Designing an antibody Fv against a Polaribacter TonB C-terminal domain-containing protein

The target is a TonB C-terminal domain-containing protein from Polaribacter.

Target sequence: MKKLSIVLVISLMTVFSSFANNNDDKVKEEVNNKLRNKIENLLGDYQNILDNSEEKTSVKFLINRKGEIIVLSVNTNKQNIANYIKTKLNYKRTAIKNVKFLKAYTLPIKFVKE

Starting Fv, numbered sequentially along each chain: VH: QVQLVQSGAEVKKPGSSVKVSCRASGGTFSNIDVSWVRQAPGQGLEWMGGITTSLGTTHYAQKFQGRVTITADASTSTAYMELSSLRSEDTAVYYCARNEYDGGGGFSEPWDELDYWGQGTLVTVSS VL: AIRMTQSPSSVSASVGDRVTITCRASQSIILLLAWYQQKPGKAPKLLIYSASALESGVPSRFSGSGSGTDFTLTISSLQPEDFATYYCQQYLSGPPTFGPGTKVDIK

A model of the two together, with the target as the first chain:
Amino acid sequence: MKKLSIVLVISLMTVFSSFANNNDDKVKEEVNNKLRNKIENLLGDYQNILDNSEEKTSVKFLINRKGEIIVLSVNTNKQNIANYIKTKLNYKRTAIKNVKFLKAYTLPIKFVKE
Amino acid sequence: QVQLVQSGAEVKKPGSSVKVSCRASGGTFSNIDVSWVRQAPGQGLEWMGGITTSLGTTHYAQKFQGRVTITADASTSTAYMELSSLRSEDTAVYYCARNEYDGGGGFSEPWDELDYWGQGTLVTVSS
Amino acid sequence: AIRMTQSPSSVSASVGDRVTITCRASQSIILLLAWYQQKPGKAPKLLIYSASALESGVPSRFSGSGSGTDFTLTISSLQPEDFATYYCQQYLSGPPTFGPGTKVDIK
């Protein structure tokens, strides 16, 4: 079975000489990688919600002070896709160190048909 | 420390165009994802549009659609906003602004909360 | 587009006063509201995001509350450097929109 695919997002690799920000930015990159991986795992096997085509969408969410994902919106007019994402993600604990609480995130999601 | 430095003030005639630059420095960026916000004298803030260079997308407020073009040059960490067909009511201070570095991966939009602001560029349109 | 209103349009207050500014959205923005401070001749400065989260480096006398359509910025003890205009901004949906501003003058 093919794994879940998340839309590739270009990582920022360039450091523009602010040494005081370099370690903080590396922490942010690590947090984002862990968040992406956690969300991919939570979404799980989505093949049953796909018709005969892939689906592209995005989810806007935040992490509350308990470390839980709070889904704010899903950018789709397909209710079954939105409900799937909400059911899989909402209130799930991330247990990710250094996550910025209450910051809104928008993650592109691509569901690939096998 | 992130800094956004904009090009200097400009005086333009009605019907001409202006192109304002915004250079980013001091952060972990190869991109220059920004929003453009203007403020007419004595008035409030108005979002014009924004660019996400890592995703290759631009967004424009409907009011400015067709008159505004937002571009970026990743090699110089510089974004640009060009406003054409200038009128006297386009007299304003034009700001670039951006969200804090989010660690990459497409986790913020250019219109999310704006942590860093350029110093502003006064554009005066007079005959 | 989501319209934002603010109240009052201006307020005169003394150092040490508690100042409260309200912002209302024309439809629910959940909690995706930011507050900005702007002093004359300067760029806006982010104070609060997601309705209640204090931006790093912002004094704790600033606080935000609310959800849905009604939001509040509170300055618990006004300081001389708080003399400014305050704007709210929704960022749930594009285009983001700002409130008209509230000017805080020192009495």
């Amino acid at each position: 079975m093919k794994k879940l695919s998340i839309v590739l997002v270009i990582s920022l690799m360039t450091v523009f000489s602010s040494f005081a920000n370099n370690n903080d930015d590396k922490v942010k990159e690590e947090v984002n990688n862990k968040l992406r991986n956690k969300i991919e795992n939570l979404l799980g096997d989505y093949q049953n919600i796909l018709d005969n085509s892939e689906e592209k969408t995005s989810v806007k969410f935040l992490i509350n002070r308990k470390g839980e994902i709070i889904v704010l919106s899903v950018n789709t007019n397909k209710q079954n896709i939105a409900n799937y994402i909400k059911t899989k993600l909402n209130y799930k604990r991330t247990a990710i160190k250094n996550v910025k609480f209450l910051k809104a995130y928008t993650l592109p999601i691509k569901f690939v048909k096998e | 420390q992130v800094q956004l430095v904009q090009s200097g003030a400009e005086v333009k005639k009605p019907g001409s165009s202006v192109k304002v630059s915004c250079r980013a420095s001091g952060g972990t960026f190869s991109n220059i994802d920004v929003s453009w916000v203007r403020q007419a004298p004595g008035q409030g803030l108005e979002w014009m549009g924004g660019i996400t260079t890592s995703l290759g997308t631009t967004h424009y407020a409907q009011k400015f659609q067709g008159r505004v073009t937002i571009t970026a040059d990743a090699s110089t960490s510089t974004a640009y906003m060009e406003l054409s067909s200038l009128r006297s009511e386009d007299t304003a201070v034009y700001y670039c602004a951006r969200n804090e570095y989010d660690g990459g991966g497409g986790f913020s939009e250019p219109w999310d909360e704006l942590d860093y602001w350029g110093q502003g560029t006064l554009v005066t349109v007079s005959s | 587009a989501i319209r934002m209103t603010q109240s009052p349009s201006s307020v005169s207050a003394s150092v040490g006063d508690r100042v409260t500014i309200t912002c209302r959205a024309s439809q629910s923005i959940i909690l995706l509201l930011a507050w900005y401070q702007q002093k004359p001749g300067k760029a806006p400065k982010l104070l609060i995001y997601s309705a209640s989260a204090l931006e790093s480096g912002v004094p704790s006398r600033f606080s935000g509350s609310g959800s849905g359509t009604d939001f509040t910025l509170t300055i618990s003890s006004l300081q001389p450097e708080d003399f400014a205009t305050y704007y709210c901004q929704q960022y749930l949906s594009g285009p983001p929109t700002f409130g008209p501003g509230t000017k805080v003058d020192i009495k």

The structures and changes in binding described here are all predictions, and none has been measured.

The first design pairs VH G26N with VH F107I, and predicted affinity is essentially unchanged, so the starting Fv remains the working design. VH position 26 makes no steady contact either way. VH I107 keeps the phenylalanine's backbone hydrogen bond to target T106 and its packing against N32, L35 and Y105, but loses R36 and L107. The pose shifts, and new contacts from VH Y101 may compensate.

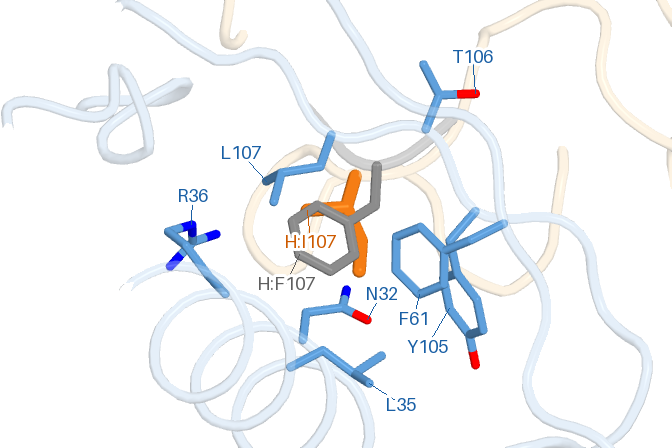
VH F107I near target N32, L35, Y105 and T106, with the old side chain gray, the new one orange and the target blue. Each close-up shows one of several predicted models, with close polar atoms joined by dashes; only those that persist from model to model count as bonds in the text.

VH G105P with VH G106I is predicted to stabilize the complex, and both enter the working design. The glycines only grazed the target, and the proline does little more. VH I106, however, lies against target N32, L35, R36, F61, Y105 and L107 and makes a backbone hydrogen bond to N32. Filling this largely hydrophobic patch between helix and strands probably explains the gain, though the proline may help by stiffening CDR-H3.

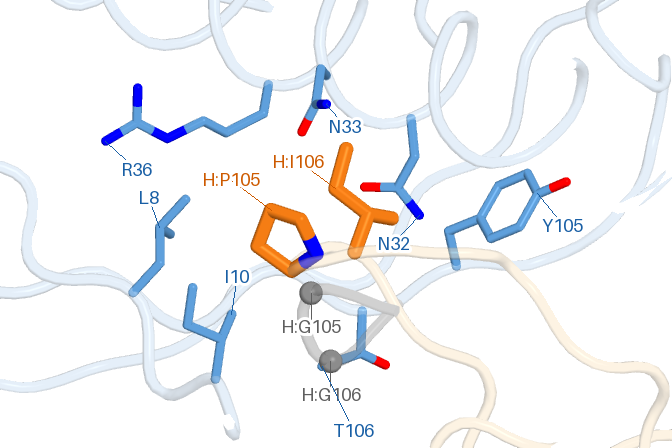
VH G105P and G106I near target N32, R36 and Y105, with the old binder laid onto the new pose.

With VH E100W and VL E55Q, predicted affinity rises, and both are carried forward. VH E100 formed salt bridges with target K28 and K100. The tryptophan instead spreads across target D24, V27, K28, K100 and K103, where valine and the aliphatic stems of the lysines plausibly suit a broad ring. The pose shifts, and VH Y101 gains packing with target K28 and V31 and a hydrogen bond to N32. The VL substitution gives up only a glancing contact with target K100, and its share cannot be separated.

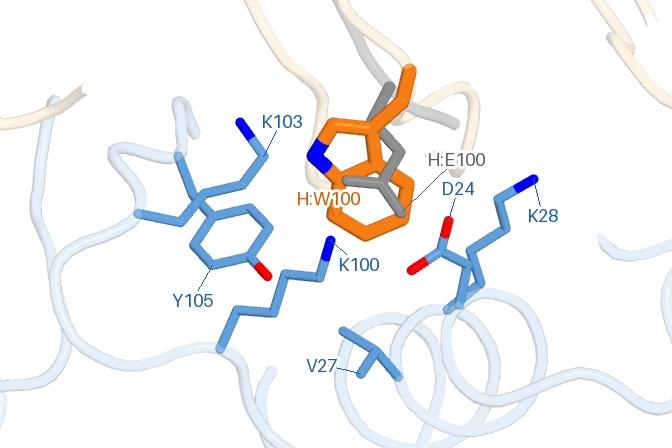
VH E100W among target D24, V27, K28, K100 and K103.

Combining VH Y101E with VH P105G is expected to reduce affinity sharply, and neither is kept. The tyrosine rested against target K28, V31, K103 and Y105, whereas the glutamate finds no steady partner. The glycine also loosens the contact that VH P105 makes with target R36 in the working design.

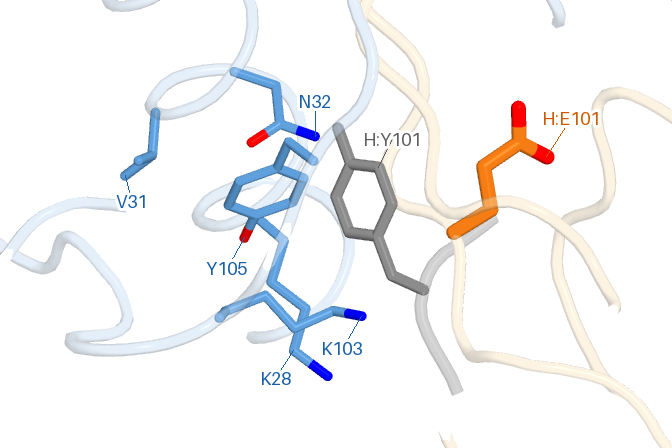
VH Y101E beside target K28, V31, N32, K103 and Y105.

The design carrying VH Y101N and VH D102Q is predicted to bind much worse and is dropped. Asparagine holds none of the tyrosine's contacts, and glutamine trades a salt bridge to target K28 for packing against N32. As the pose shifts, VH R98 comes close to target K28, a potentially repulsive pairing.

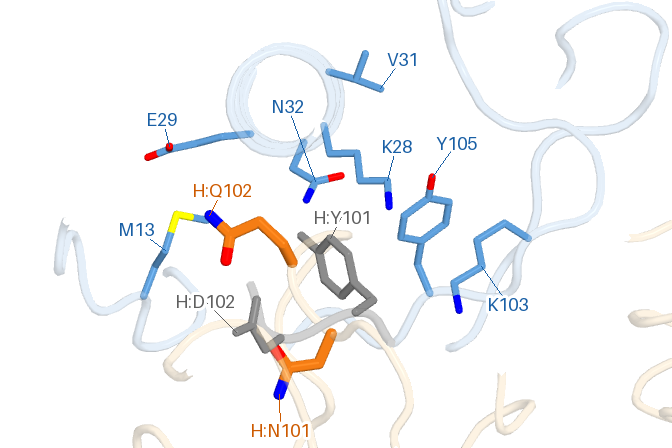
VH Y101N and D102Q with target K28, V31, N32 and Y105.

Predicted affinity falls steeply with VH N99Y and VH F107S, so the working design stands. VH N99's hydrogen bond to target K103 disappears. VH S107 preserves the backbone bond to target T106, which needs no particular side chain, but lacks the ring that covered T106 and P108. Either loss could matter.

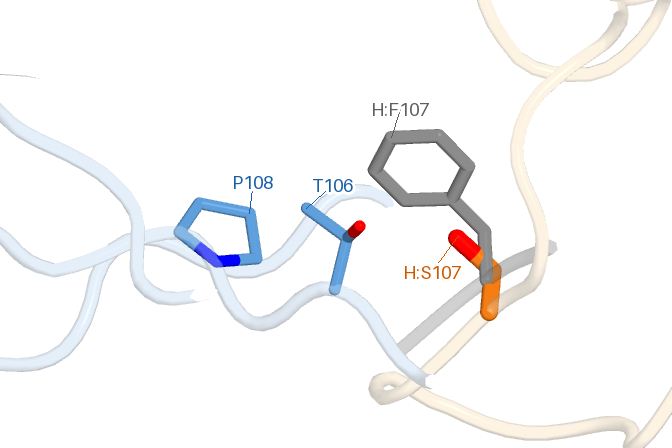
VH F107S next to target T106 and P108.

VH W100D with VH F107L is predicted to destabilize the complex greatly and is set aside. The aspartate makes a salt bridge and a backbone hydrogen bond to target K28, apparently a poor exchange for the tryptophan's broad packing. The leucine retains target P108 and the backbone bond to T106, but no longer packs against that threonine.

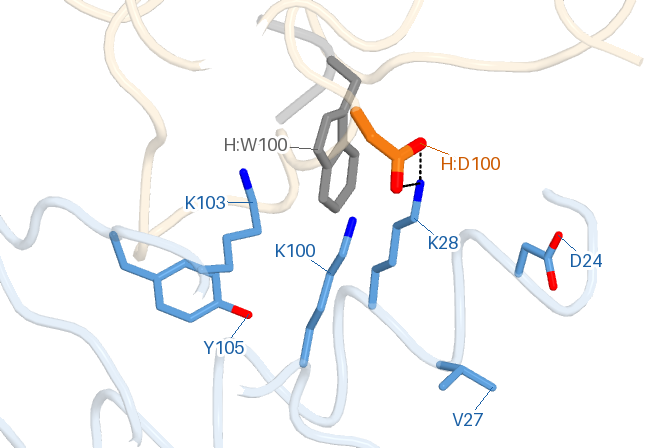
VH W100D with target D24, V27, K28, K100 and K103.

Together, VH W100R and VL Y91F are expected to reduce affinity severely, and both are discarded. No reliable pose emerges, so the new contacts cannot be read. Arginine would bring positive charge to a site lined by target K28, K100 and K103, which may be unfavorable. VL Y91 bonded to target K60 through its backbone, so losing its hydroxyl is a less obvious cause.

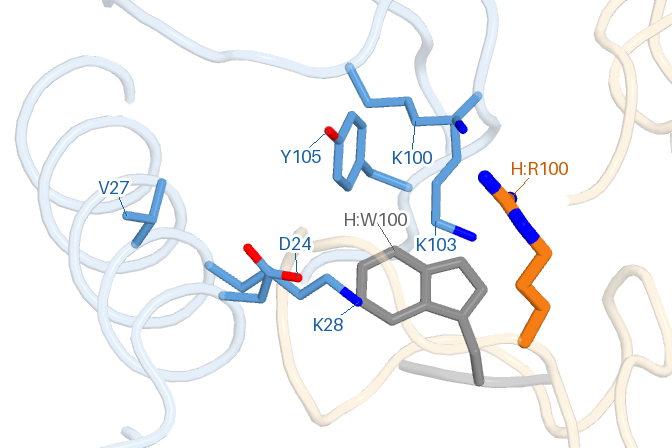
VH W100R and target D24, V27, K28, K100 and K103.

With VH L55N and VH Y101H, the Fv is predicted to bind far worse, leaving the working design unchanged. The leucine's packing against target P108 is lost, and histidine, though aromatic, sustains none of the tyrosine's contacts. In the shifted pose VH T28 engages target D25, while VH W100 leaves target D24 and V27.

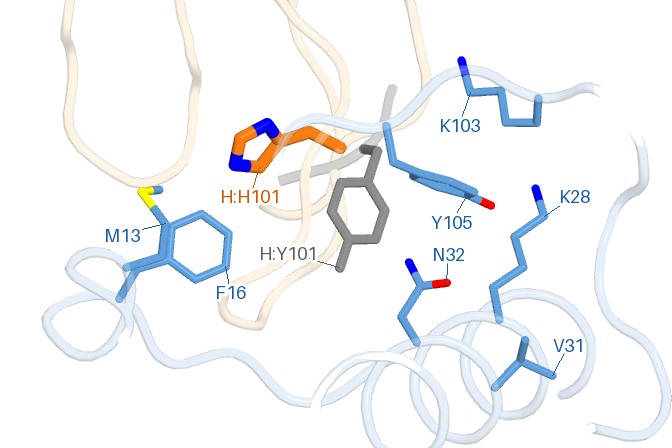
VH Y101H near target K28, V31, N32, K103 and Y105.

VH Y101D paired with VL I30R brings a large fall in predicted affinity and is not retained. Locally, both look reasonable: the aspartate packs against target K28, K103 and Y105, and the arginine keeps the isoleucine's contact with target L72 while hydrogen bonding to the backbone of V71 and L72. The cost may lie next door, where VH W100 loses target D24, V27 and K103 as the pose moves.

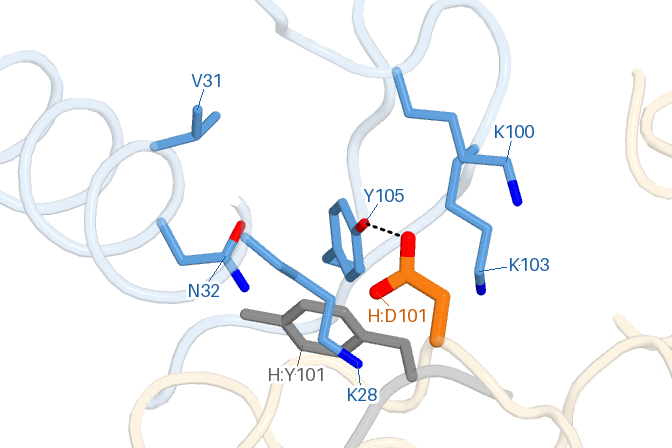
VH Y101D among target K28, K100, K103 and Y105.

The substitutions VH L55I and VH E109V are predicted to destabilize the complex markedly, and neither stays. In the working design, VH L55 lies against target P108 and VH E109 forms a salt bridge with target K60. Valine cannot supply that charge, but the new pose is too uncertain to establish a cause.

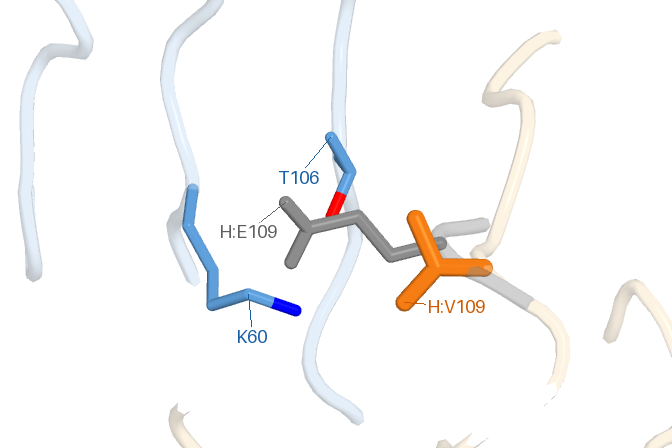
VH E109V with target K60 and T106.

Introducing VH L55W and VL S50Y is expected to reduce affinity greatly, so the working design holds. Tryptophan meets target P108 as leucine did. The tyrosine keeps target L102 and adds L62, but gives up the serine's hydrogen bond to the L102 backbone. The added bulk may drive the accompanying pose shift, in which VH W100 loses target D24 and V27 and VH D102 loses its salt bridge.

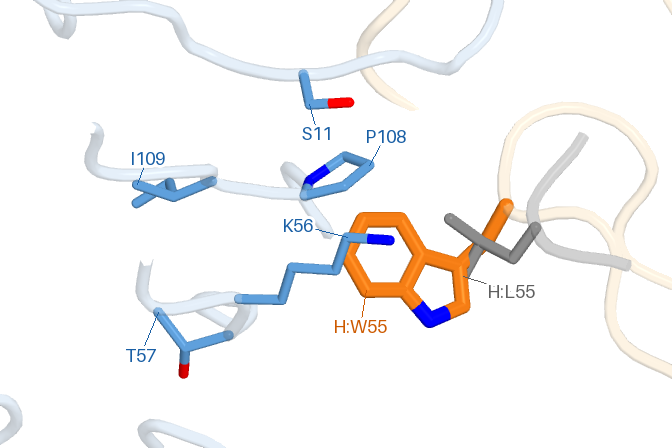
VH L55W near target T57, P108 and I109.

A design with VH I106S and VH S108W is predicted to bind much worse and goes no further. It cannot be placed on the target with confidence. Serine is presumably too small and polar for the hydrophobic patch that VH I106 filled, and tryptophan may not fit where VH S108 hydrogen bonded to target K103.

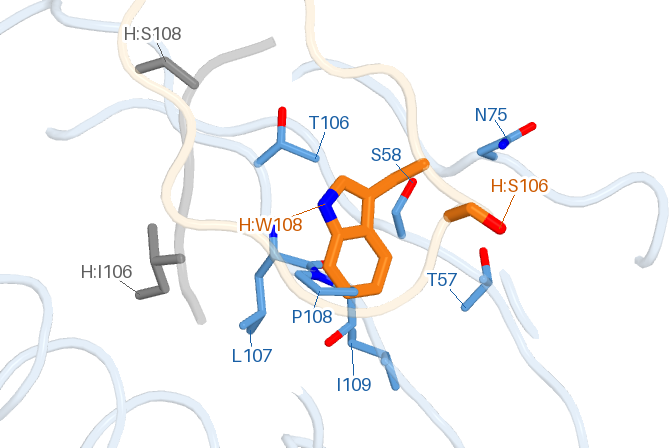
VH I106S and S108W laid onto the earlier design's pose, near target T106, L107 and P108.

When VH W100E and VH I106G restore two starting residues, predicted affinity falls sharply, and the reversions are rejected. The glutamate recovers its salt bridges to target K28 and K100 but little of the tryptophan's packing. Glycine vacates the hydrophobic patch, and VH F107 moves onto target N32 and L35. The remaining substitutions, VH G105P and VL E55Q, thus appear unable to sustain the predicted gains alone.

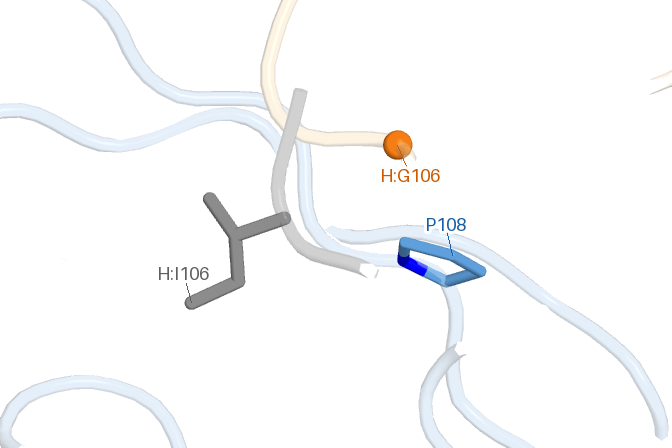
VH I106G near target P108, with the old binder laid onto the new pose.

VH G103L plus VH P105L is predicted to destabilize the complex strongly and is left behind. VH L103 merely brushes target N32, as the glycine did, while VH L105 keeps target R36 and adds V9. Yet VH W100 loses target D24 and V27, and VH Y101 loses target V31, suggesting that the substitutions reshape the loop.

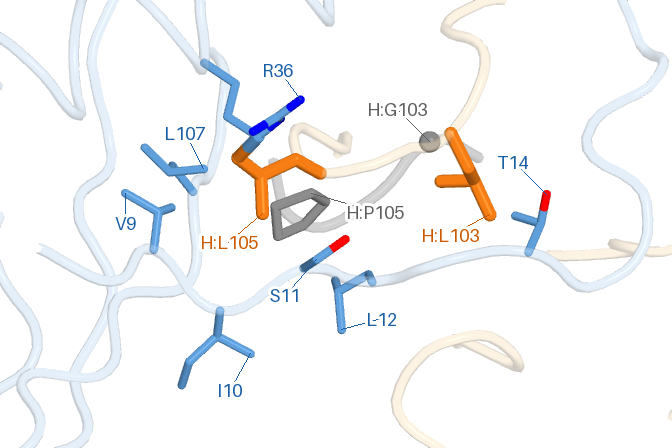
VH G103L and P105L with target V9, R36 and L107.

For VH Y101E with VH P105I, predicted affinity falls a long way, and neither is adopted. Here the glutamate forms salt bridges with target K28 and K100, but lacks the tyrosine's contacts with V31, N32 and Y105. Isoleucine meets target R36 as proline did, although VH G104 loses its backbone bond to target N32. Charge pairing again seems a poor replacement for aromatic packing.

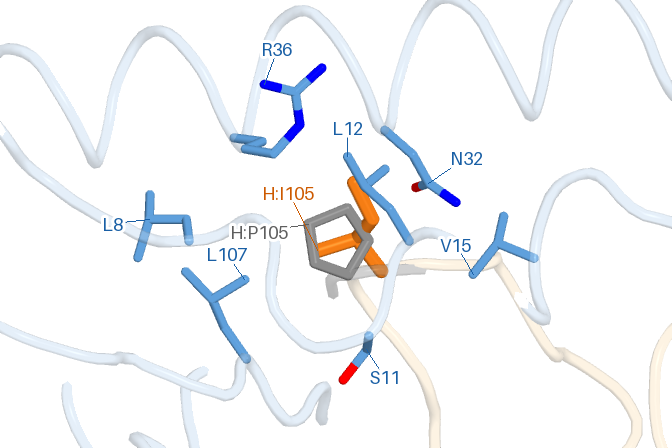
VH P105I beside target N32, R36 and L107.

VH S108N and VL I30V are expected to reduce affinity greatly, and the working design is retained. Asparagine preserves the serine's hydrogen bond to target K103, the shorter valine only just reaches target L72, and VH I106 loses target F61. These small differences do not fully explain so large an effect.

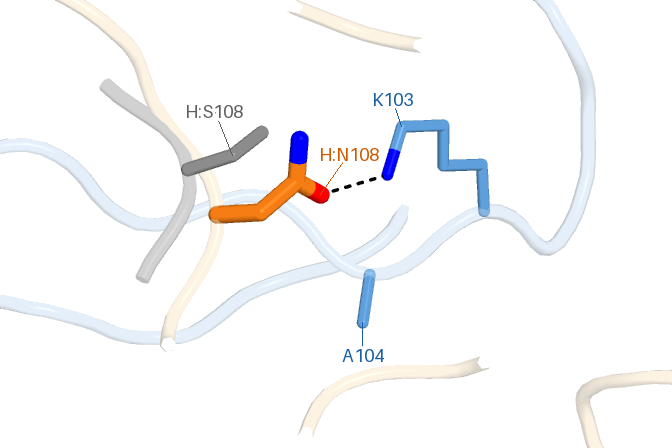
VH S108N with target K103 and A104.

The best design overall is the third, carrying VH E100W, VH G105P, VH G106I and VL E55Q. It is predicted to bind far better than the starting Fv, and its interface is modelled with confidence.

Final sequence: VH: QVQLVQSGAEVKKPGSSVKVSCRASGGTFSNIDVSWVRQAPGQGLEWMGGITTSLGTTHYAQKFQGRVTITADASTSTAYMELSSLRSEDTAVYYCARNWYDGGPIFSEPWDELDYWGQGTLVTVSS VL: AIRMTQSPSSVSASVGDRVTITCRASQSIILLLAWYQQKPGKAPKLLIYSASALQSGVPSRFSGSGSGTDFTLTISSLQPEDFATYYCQQYLSGPPTFGPGTKVDIK

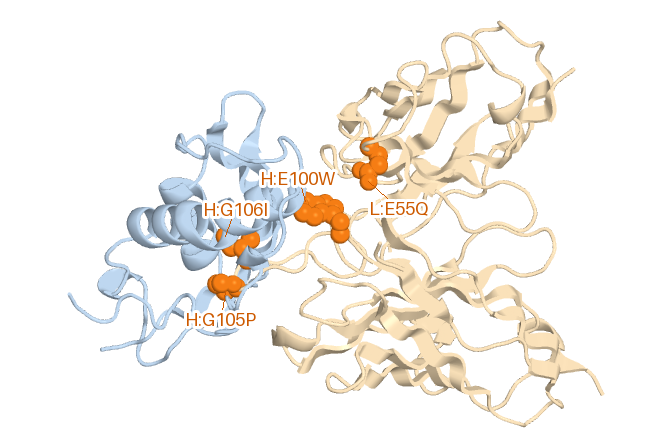
The whole final complex, with the target pale blue, the binder pale orange and side chains that differ from the start as orange spheres.

The predictions favor a CDR-H3 that packs broadly against this target, although paired substitutions leave individual contributions uncertain. They favor tryptophan at VH 100 and tyrosine at VH 101 against target V27, V31 and the neighboring lysines, and isoleucine at VH 106, preceded by proline, in the patch formed by target L35, F61, Y105 and L107. VH F107 adds a backbone bond to target T106 and a ring over P108. Around this core, the favored design keeps small hydrogen-bonding residues at VH 99, VH 108 and VL 50, acidic residues at VH 102, 109, 112 and 113 facing target lysines, and aliphatic side chains at VH 55 and VL 30 to 32. The predictions argue against charged or smaller polar residues at VH 100 and 101, even where salt bridges form, against shrinking VH 106, and against added bulk elsewhere that draws VH W100 away from target D24 and V27.